The binder covers a patch of the GNAT family acetyltransferase YhhY from Geomicrobium where a helix, rich in isoleucine, lies beside β-strands and their connecting loops. The 63-residue minibinder meets this surface mainly with three strands of its own. Every structure and outcome described here is a computer prediction, with no measurement behind it.

Target sequence: MAAILEHQSKAKNQKPILIQTATVEYAEQITDFLRGIFKEAPYLLTAEDEFTNSYTDQERFLDRLYNQKNALALVAIHNDRVIGFLDFHGGNNKRNQHDGTLGMSVHKDWRNQGVGDELLKMLKQWAAKHLTIEKISLEVFSRNIGAIHLYIKHGFNQEGRKVNAIKMPDGSYSDLIIMGYATVK

Starting binder: MIKKANIVVEMKDDSWHETIPATEENIKKLVDKLIKMFKKLVKEFTIFIYVDHELDKKLYFKR

Modelled complex:
Amino acid sequence: MAAILEHQSKAKNQKPILIQTATVEYAEQITDFLRGIFKEAPYLLTAEDEFTNSYTDQERFLDRLYNQKNALALVAIHNDRVIGFLDFHGGNNKRNQHDGTLGMSVHKDWRNQGVGDELLKMLKQWAAKHLTIEKISLEVFSRNIGAIHLYIKHGFNQEGRKVNAIKMPDGSYSDLIIMGYATVK
Amino acid sequence: MIKKANIVVEMKDDSWHETIPATEENIKKLVDKLIKMFKKLVKEFTIFIYVDHELDKKLYFKR
């Protein structure tokens, strides 16, 4: 895994945030952070009771990303606490190793404060310098309107739609919107 | 390099999204179709028109 130089910034609420590579030292915090995310977030595939990672499972996950040259994991930090997490998984084959899939979560109290913008900025900067990665891809719920606007502003375009791909807890459906960003070298 | 337009229709609790080449003709044709379609489907919606990833226009509709 390529690492980034750490990046200090301020959220819109003027509180300092730090963007760093998510090394195994963050495994316990990331596990606890994700449990909180899956408990409350309406626009993620994983339900709370489906997230069963132990701290050891999370260590292995981060170690795997660290050792994969076309992958990256990032944390956003405020007062030594994880408030955001981004993972990027490049393809495992010669024909798709140039393209990777993005996942991102931000603590509910930090949403709309620019944390997602900073995480995406650092991923895009890393990808711009990367010898292999040429594309960042993602899937986002059609109901996650804020995220769609965020990705468009960061240069992503819509590439497709999986109709009724998500059955919401109330029995209604959401589409999955497929988006991609071509790296700028 | 061909610039892209991203057209987003925002409804209550859902959206529709398409990316097209950013020509005036393409944008007008798609937006006109979306207005006709969504006026029949929902009471209230907003069309966001992004040109080259920057918001160009925002059109609000309510019946």
């Amino acid at each position: 895994m390529a690492a980034i130089l750490e990046h200090q910034s301020k959220a819109k609420n003027q509180k300092p945030i730090l963007i760093q590579t998510a090394t195994v030292e963050y495994a316990e915090q990331i596990t606890d952070f994700l449990r909180g995310i899956f408990k409350e977030a309406p626009y993620l595939l994983t339900a709370e009771d489906e997230f069963t990672n132990s701290y050891t499972d999370q260590e292995r996950f981060l170690d795997r990303l660290y050792n994969q040259k076309n992958a990256l994991a990032l944390v956003a930090i405020h007062n030594d606490r994880v408030i955001g997490f981004l993972d990027f998984h490049g393809g495992n084959n010669k024909r798709n190793q140039h393209d990777g899939t993005l996942g991102m979560s931000v603590h509910k109290d930090w949403r709309n404060q620019g944390v997602g913008d900073e995480l995406l900025k650092m991923l895009k900067q890393w990808a711009a310098k990367h010898l292999t990665i040429e594309k960042i891809s993602l899937e986002v719920f059609s109901r996650n309107i804020g995220a769609i606007h965020l990705y468009i502003k960061h240069g992503f375009n819509q590439e497709g739609r999986k109709v009724n791909a998500i059955k919401m807890p109330d029995g209604s459906y959401s589409d999955l919107i497929i988006m991609g960003y071509a790296t700028v070298k | 390099m061909i610039k892209k337009a991203n057209i987003v229709v925002e409804m209550k609790d859902d959206s529709w999204h398409e990316t097209i080449p950013a020509t005036e003709e393409n944008i007008k044709k798609l937006v006109d179709k979306l207005i006709k379609m969504f006026k029949k489907l929902v009471k209230e919606f907003t069309i966001f028109i992004y040109v080259d990833h920057e918001l160009d226009k925002k059109l609000y509709f309510k019946r």

Each variant is compared with the template, the best design so far. Residues numbered above 63 belong to the target, and the rest to the binder.

## Along the first strand

What does K4N/N6D do to the starting design? Predicted affinity falls sharply. Asn4 only grazes the target's Asn157, where lysine rested against it. Asp6 still touches Ile152 but loses the hydrogen bond to Asn157, as does the binder's His53. Loosening the hold on this asparagine may explain the drop.

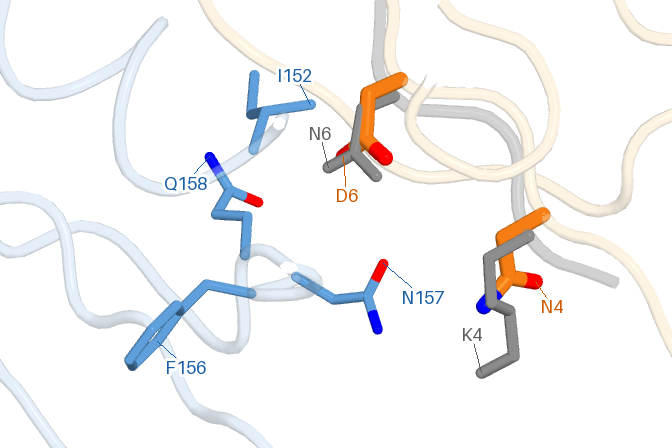
N6D and K4N near target Ile152 and Asn157, with old side chains gray, new ones orange and target residues blue. Dashes in these pictures mark polar contacts in a single prediction; the discussion ignores those that don't recur across predictions.

## An aspartate and a tyrosine

How does D14Y/Y50R fare? It comes out far behind in the prediction, with no reliable placement on the target. In the template, Asp14 hydrogen-bonds to Ser142, while Tyr50, on the third strand, bonds to His149 and leans on Ile152. Either substitution could be responsible.

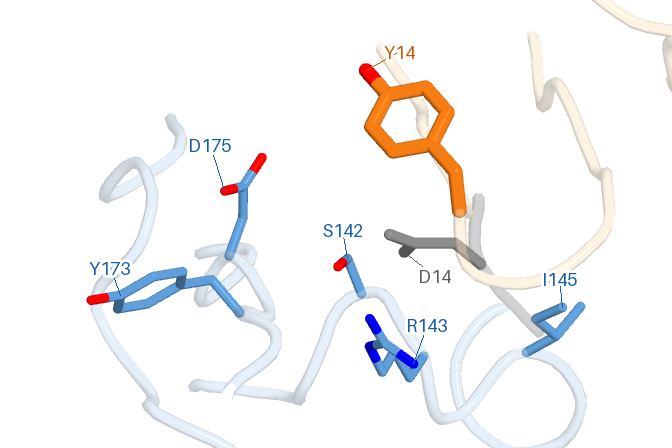
D14Y near target Ser142 and Arg143, with the variant laid onto the earlier design's pose.

## The middle of the second strand

What happens with H17I? The modelled interaction gets much stronger, and this variant becomes the template. Isoleucine keeps histidine's contact with the target's Ile148 and its backbone hydrogen bond with Gln158, while trading Ile152 and Met179 for Ile177. These largely greasy surroundings probably suit a hydrocarbon better than a polar ring. Nearby, the binder's Asp14 gains a salt bridge to Arg161, though Thr19 loses its bond to the Gln158 backbone.

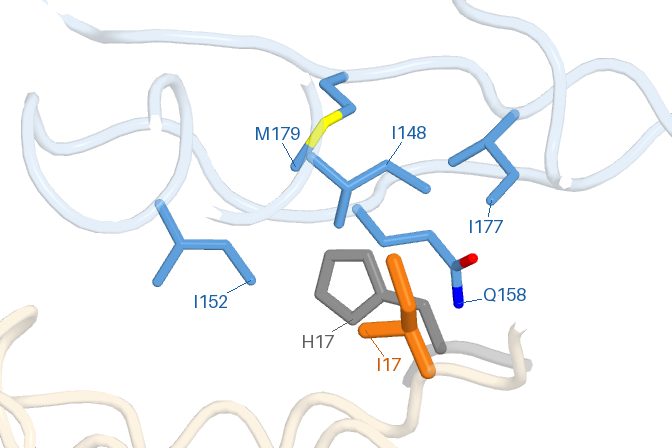
H17I among target Ile148, Ile152, Gln158, Ile177 and Met179.

## Less charge, less polarity

And E10Q/S15A, on the first and second strands? Predicted affinity rises, so both mutations are carried forward. Gln10 touches the target's Ile145 and hydrogen-bonds to His149, just as glutamate did. Ala15 gives up serine's side-chain bond to Ser142 but keeps the backbone links to Ser142 and Arg161. Shedding a charge and a hydroxyl may make the surface easier to bury, although the contacts alone do not explain the gain.

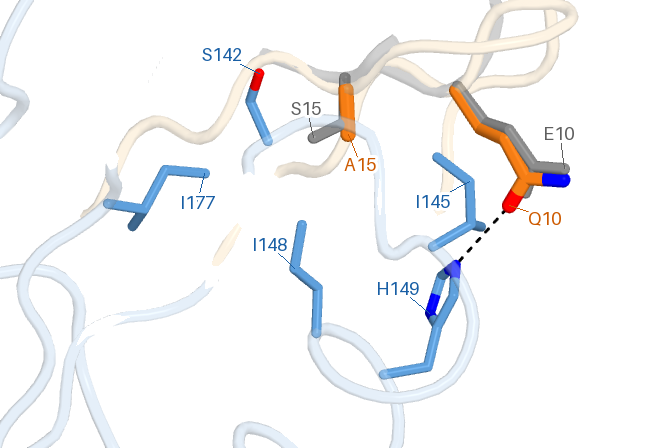
S15A and E10Q beside target Ser142, Ile145 and His149.

## Longer side chains

Where does I17M/Y50R land? It is far less likely to bind, by the model. Met17 leaves the target's Ile148 but reaches Ile152 and Met179. Arg50 still hydrogen-bonds to His149, yet no longer lies against it, and the Asp14 salt bridge disappears. Methionine remains well surrounded, so the missing tyrosine ring is the likelier cause.

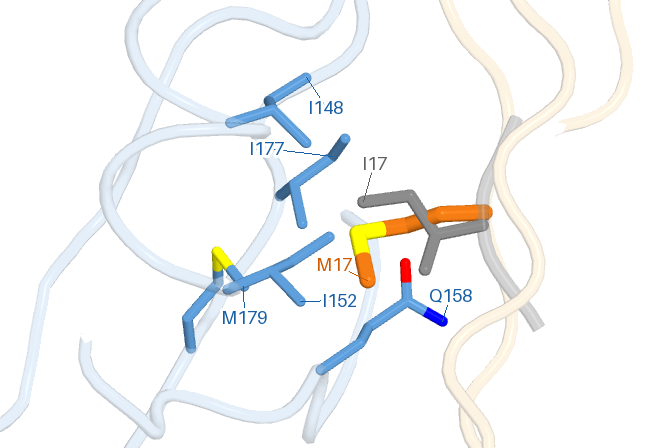
I17M among target Ile148, Ile152, Ile177 and Met179.

## Two rings on the third strand

What follows from F48S/Y50L? The modelled interaction gets much weaker. Both original rings rest against the target's His149. Ser48 hardly reaches it, Leu50 touches only Ile152, and the hydrogen bonds to His149 from positions 10 and 50 vanish. The histidine is left with little of its former support.

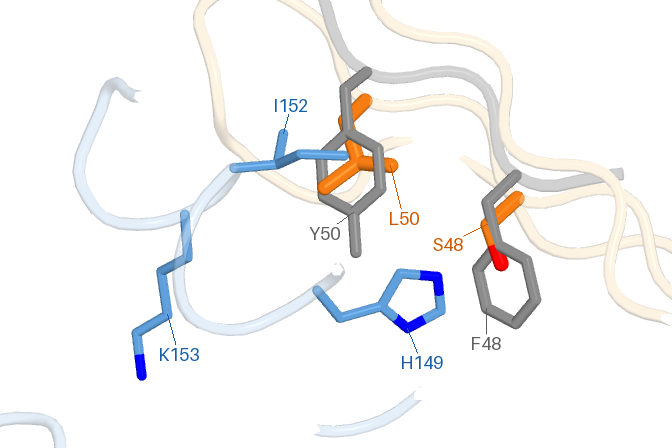
Y50L and F48S facing target His149, Ile152 and Lys153.

## An imidazole and a hydroxyl

How about A15H/F48Y? Predicted affinity drops steeply. His15 keeps alanine's backbone bonds, adds a bond to Ser142, and meets Ile145 and Ile148. Tyr48 contacts His149 as phenylalanine did. The added contacts offer no clear explanation, though burying either new polar group could be costly.

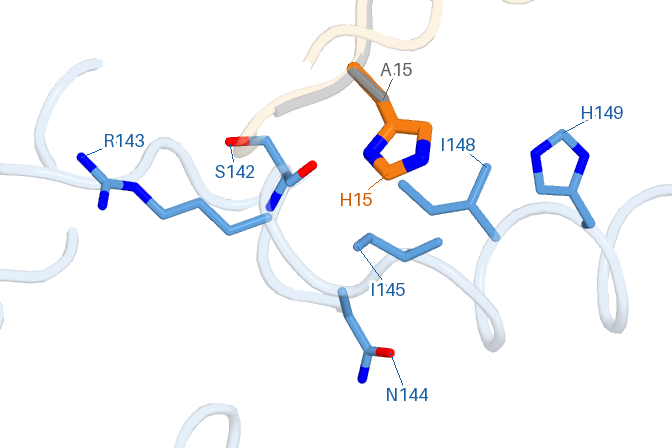
A15H near target Ser142, Ile145 and Ile148.

## On the binder's helix

What is the effect of M37K? The prediction is essentially unchanged, and the template stays as it is. Neither methionine nor lysine makes lasting contact with the target from this position.

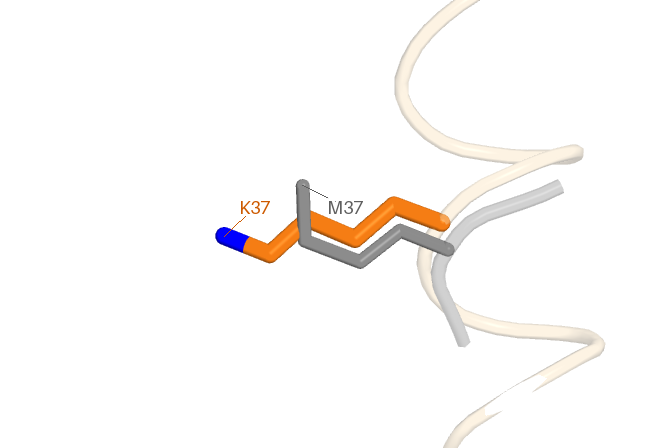
M37K, with no target residue close enough to be drawn.

## A pair of histidines

What comes of F48H/Y50H? This variant falls far behind in the prediction. His48 still touches the target's His149, and His50 keeps the hydrogen bond to it and the contact with Ile152. However, His50 no longer rests against His149, Gln10 loses its bond there, and Asp14 sits near the like-charged Asp175. Smaller, more polar rings seem to cover this helix less well.

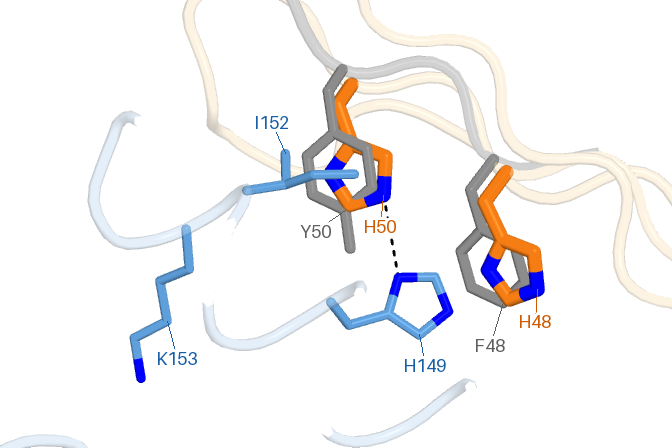
Y50H and F48H opposite target His149 and Ile152.

## A strand and a loop

How does T19H/H53E compare? The modelled interaction gets weaker. His19 exchanges threonine's contact with the target's Asn157 for a bond to the Gln158 backbone. In the loop, Glu53 stays by Gly155 and meets Lys153, but loses histidine's bond to the Ile152 backbone and its contact with Phe156. New hydrogen bonds from the binder's Lys4 apparently do not compensate.

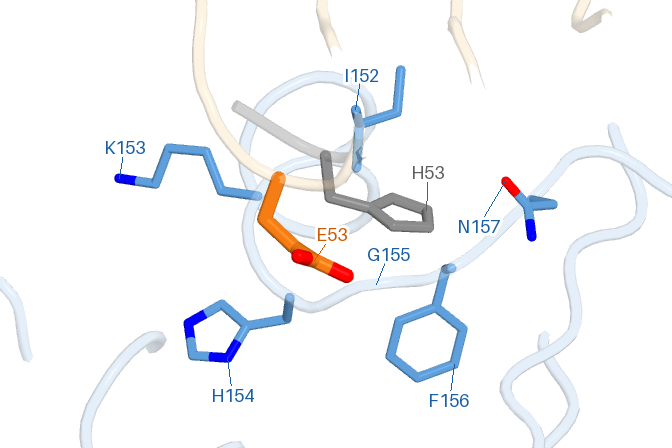
H53E near target Ile152, Lys153, Gly155 and Phe156.

## Position 50 alone

What does Y50M do by itself? Predicted affinity falls a long way. Methionine still reaches the target's Ile152 but neither touches nor hydrogen-bonds to His149. The binder's Thr19 and His53 lose contacts too. This single mutation shows that the tyrosine matters, probably because it supplies a broad ring and a hydroxyl together.

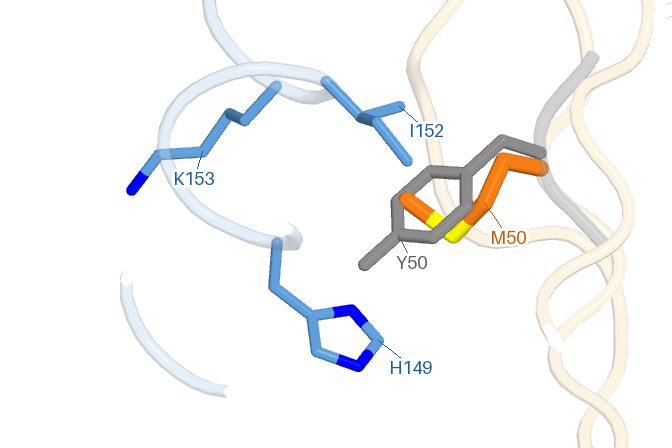
Y50M beside target His149 and Ile152.

## An isomer and a lysine

What about I17L/M37K? It comes out ahead in the prediction and becomes the template. Leu17 leaves the target's Ile148, keeps Gln158 and Ile177, and adds Ile152 and Met179. Thr19 regains its bond to the Gln158 backbone, while the Asp14 salt bridge is lost. Since M37K alone was neutral, leucine probably deserves the credit: branching farther from the backbone may fit this hollow better.

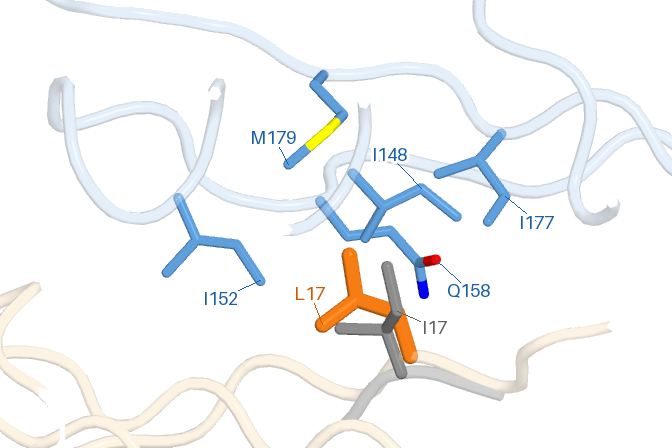
I17L among target Ile148, Ile152, Ile177 and Met179.

## Larger aromatics

How does K4F/Y50W turn out? By the model, it is much less likely to bind. Phe4 has no lasting target contact, whereas lysine lay against Asn157. Trp50 shifts from His149 and Ile152 to Lys153 and Gly155, and Gln10 loses its bond to His149. An aromatic ring at position 50 is apparently not enough unless it sits where tyrosine does.

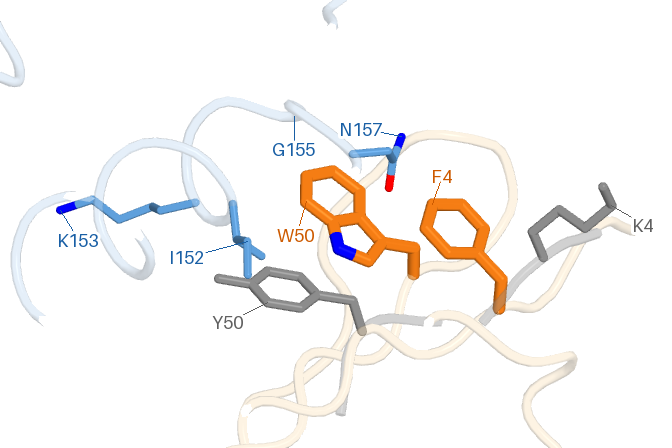
Y50W and K4F near target Ile152, Lys153, Gly155 and Asn157, with the old binder laid onto the new pose.

## An amide and a phenyl ring

What results from D13N/L17F? Predicted affinity falls. Loop residue 13 only brushes the target's Arg143 and Ile145 in either form. Phe17 keeps all of leucine's partners and adds Ile148, so the contacts do not account for the decline. The ring may be too bulky, or the lost charge may matter.

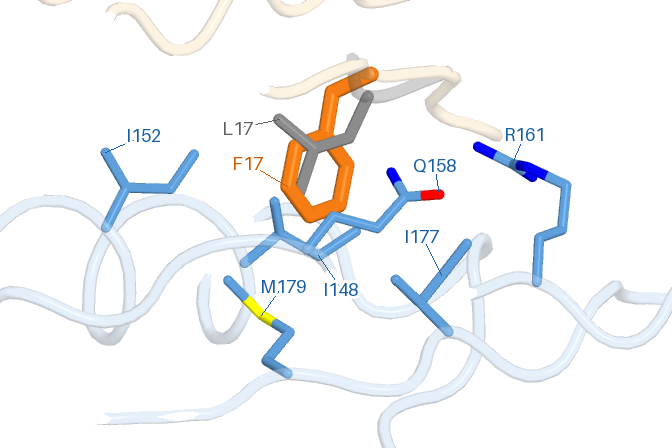
L17F among target Ile148, Ile152, Ile177 and Met179.

## Proline and lysine

What happens to the second strand with A15P/L17K? The variant finishes far behind in the prediction, and the model cannot settle on how it docks. Ala15 makes backbone bonds with the target's Ser142 and Arg161, and proline lacks the amide hydrogen that such pairing often needs. Lys17 would put a charge among Ile152, Ile177 and Met179. Either could disrupt the interface.

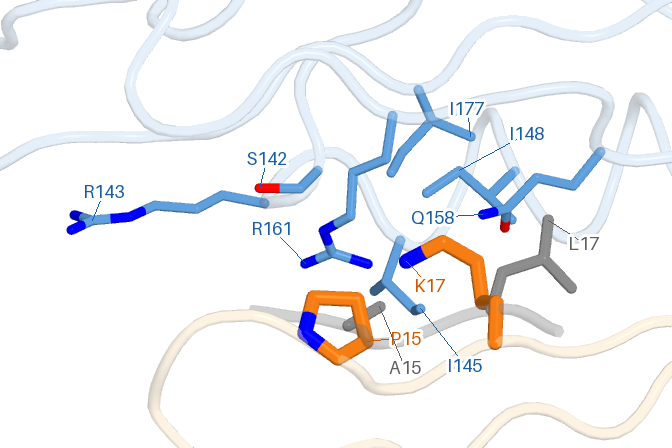
L17K and A15P near target Ser142, Ile148, Gln158 and Ile177.

## What this target wants

The best design carries E10Q/S15A/H17L/M37K. It comes out far ahead of the start in the prediction, with a confidently modelled interface.

Final binder: MIKKANIVVQMKDDAWLETIPATEENIKKLVDKLIKKFKKLVKEFTIFIYVDHELDKKLYFKR

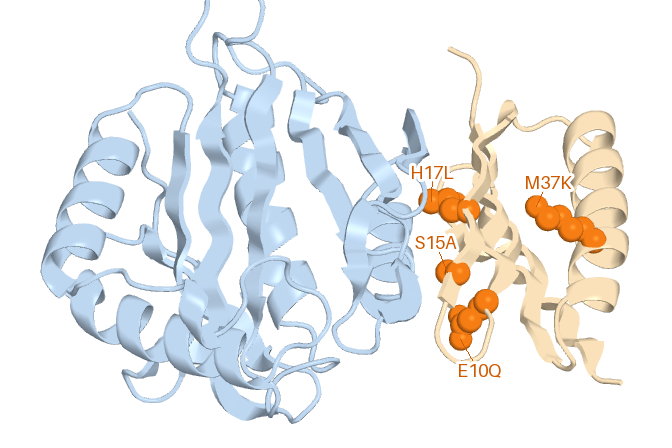
The final complex, with the target pale blue, the binder pale orange and side chains that differ from the start as orange spheres.

The predictions favor a second strand whose backbone bonds to the target's Ser142, Gln158 and Arg161, with small alanine at binder position 15 and a branched aliphatic residue at 17, preferably leucine. Around the target's His149, they favor Gln10, Phe48 and especially Tyr50: every variant replacing that tyrosine falls far behind. The polar Lys4, Asn6, Thr19 and His53 appear worth keeping along the stretch from Ile152 to Gln158, though they were only changed in pairs. Position 37 accepts either methionine or lysine.

The models argue against uncovering His149 or putting histidine at 17 and, less certainly, against proline or bulk at 15 and a charge or large ring at 17. Extra contacts alone do not ensure higher predicted affinity.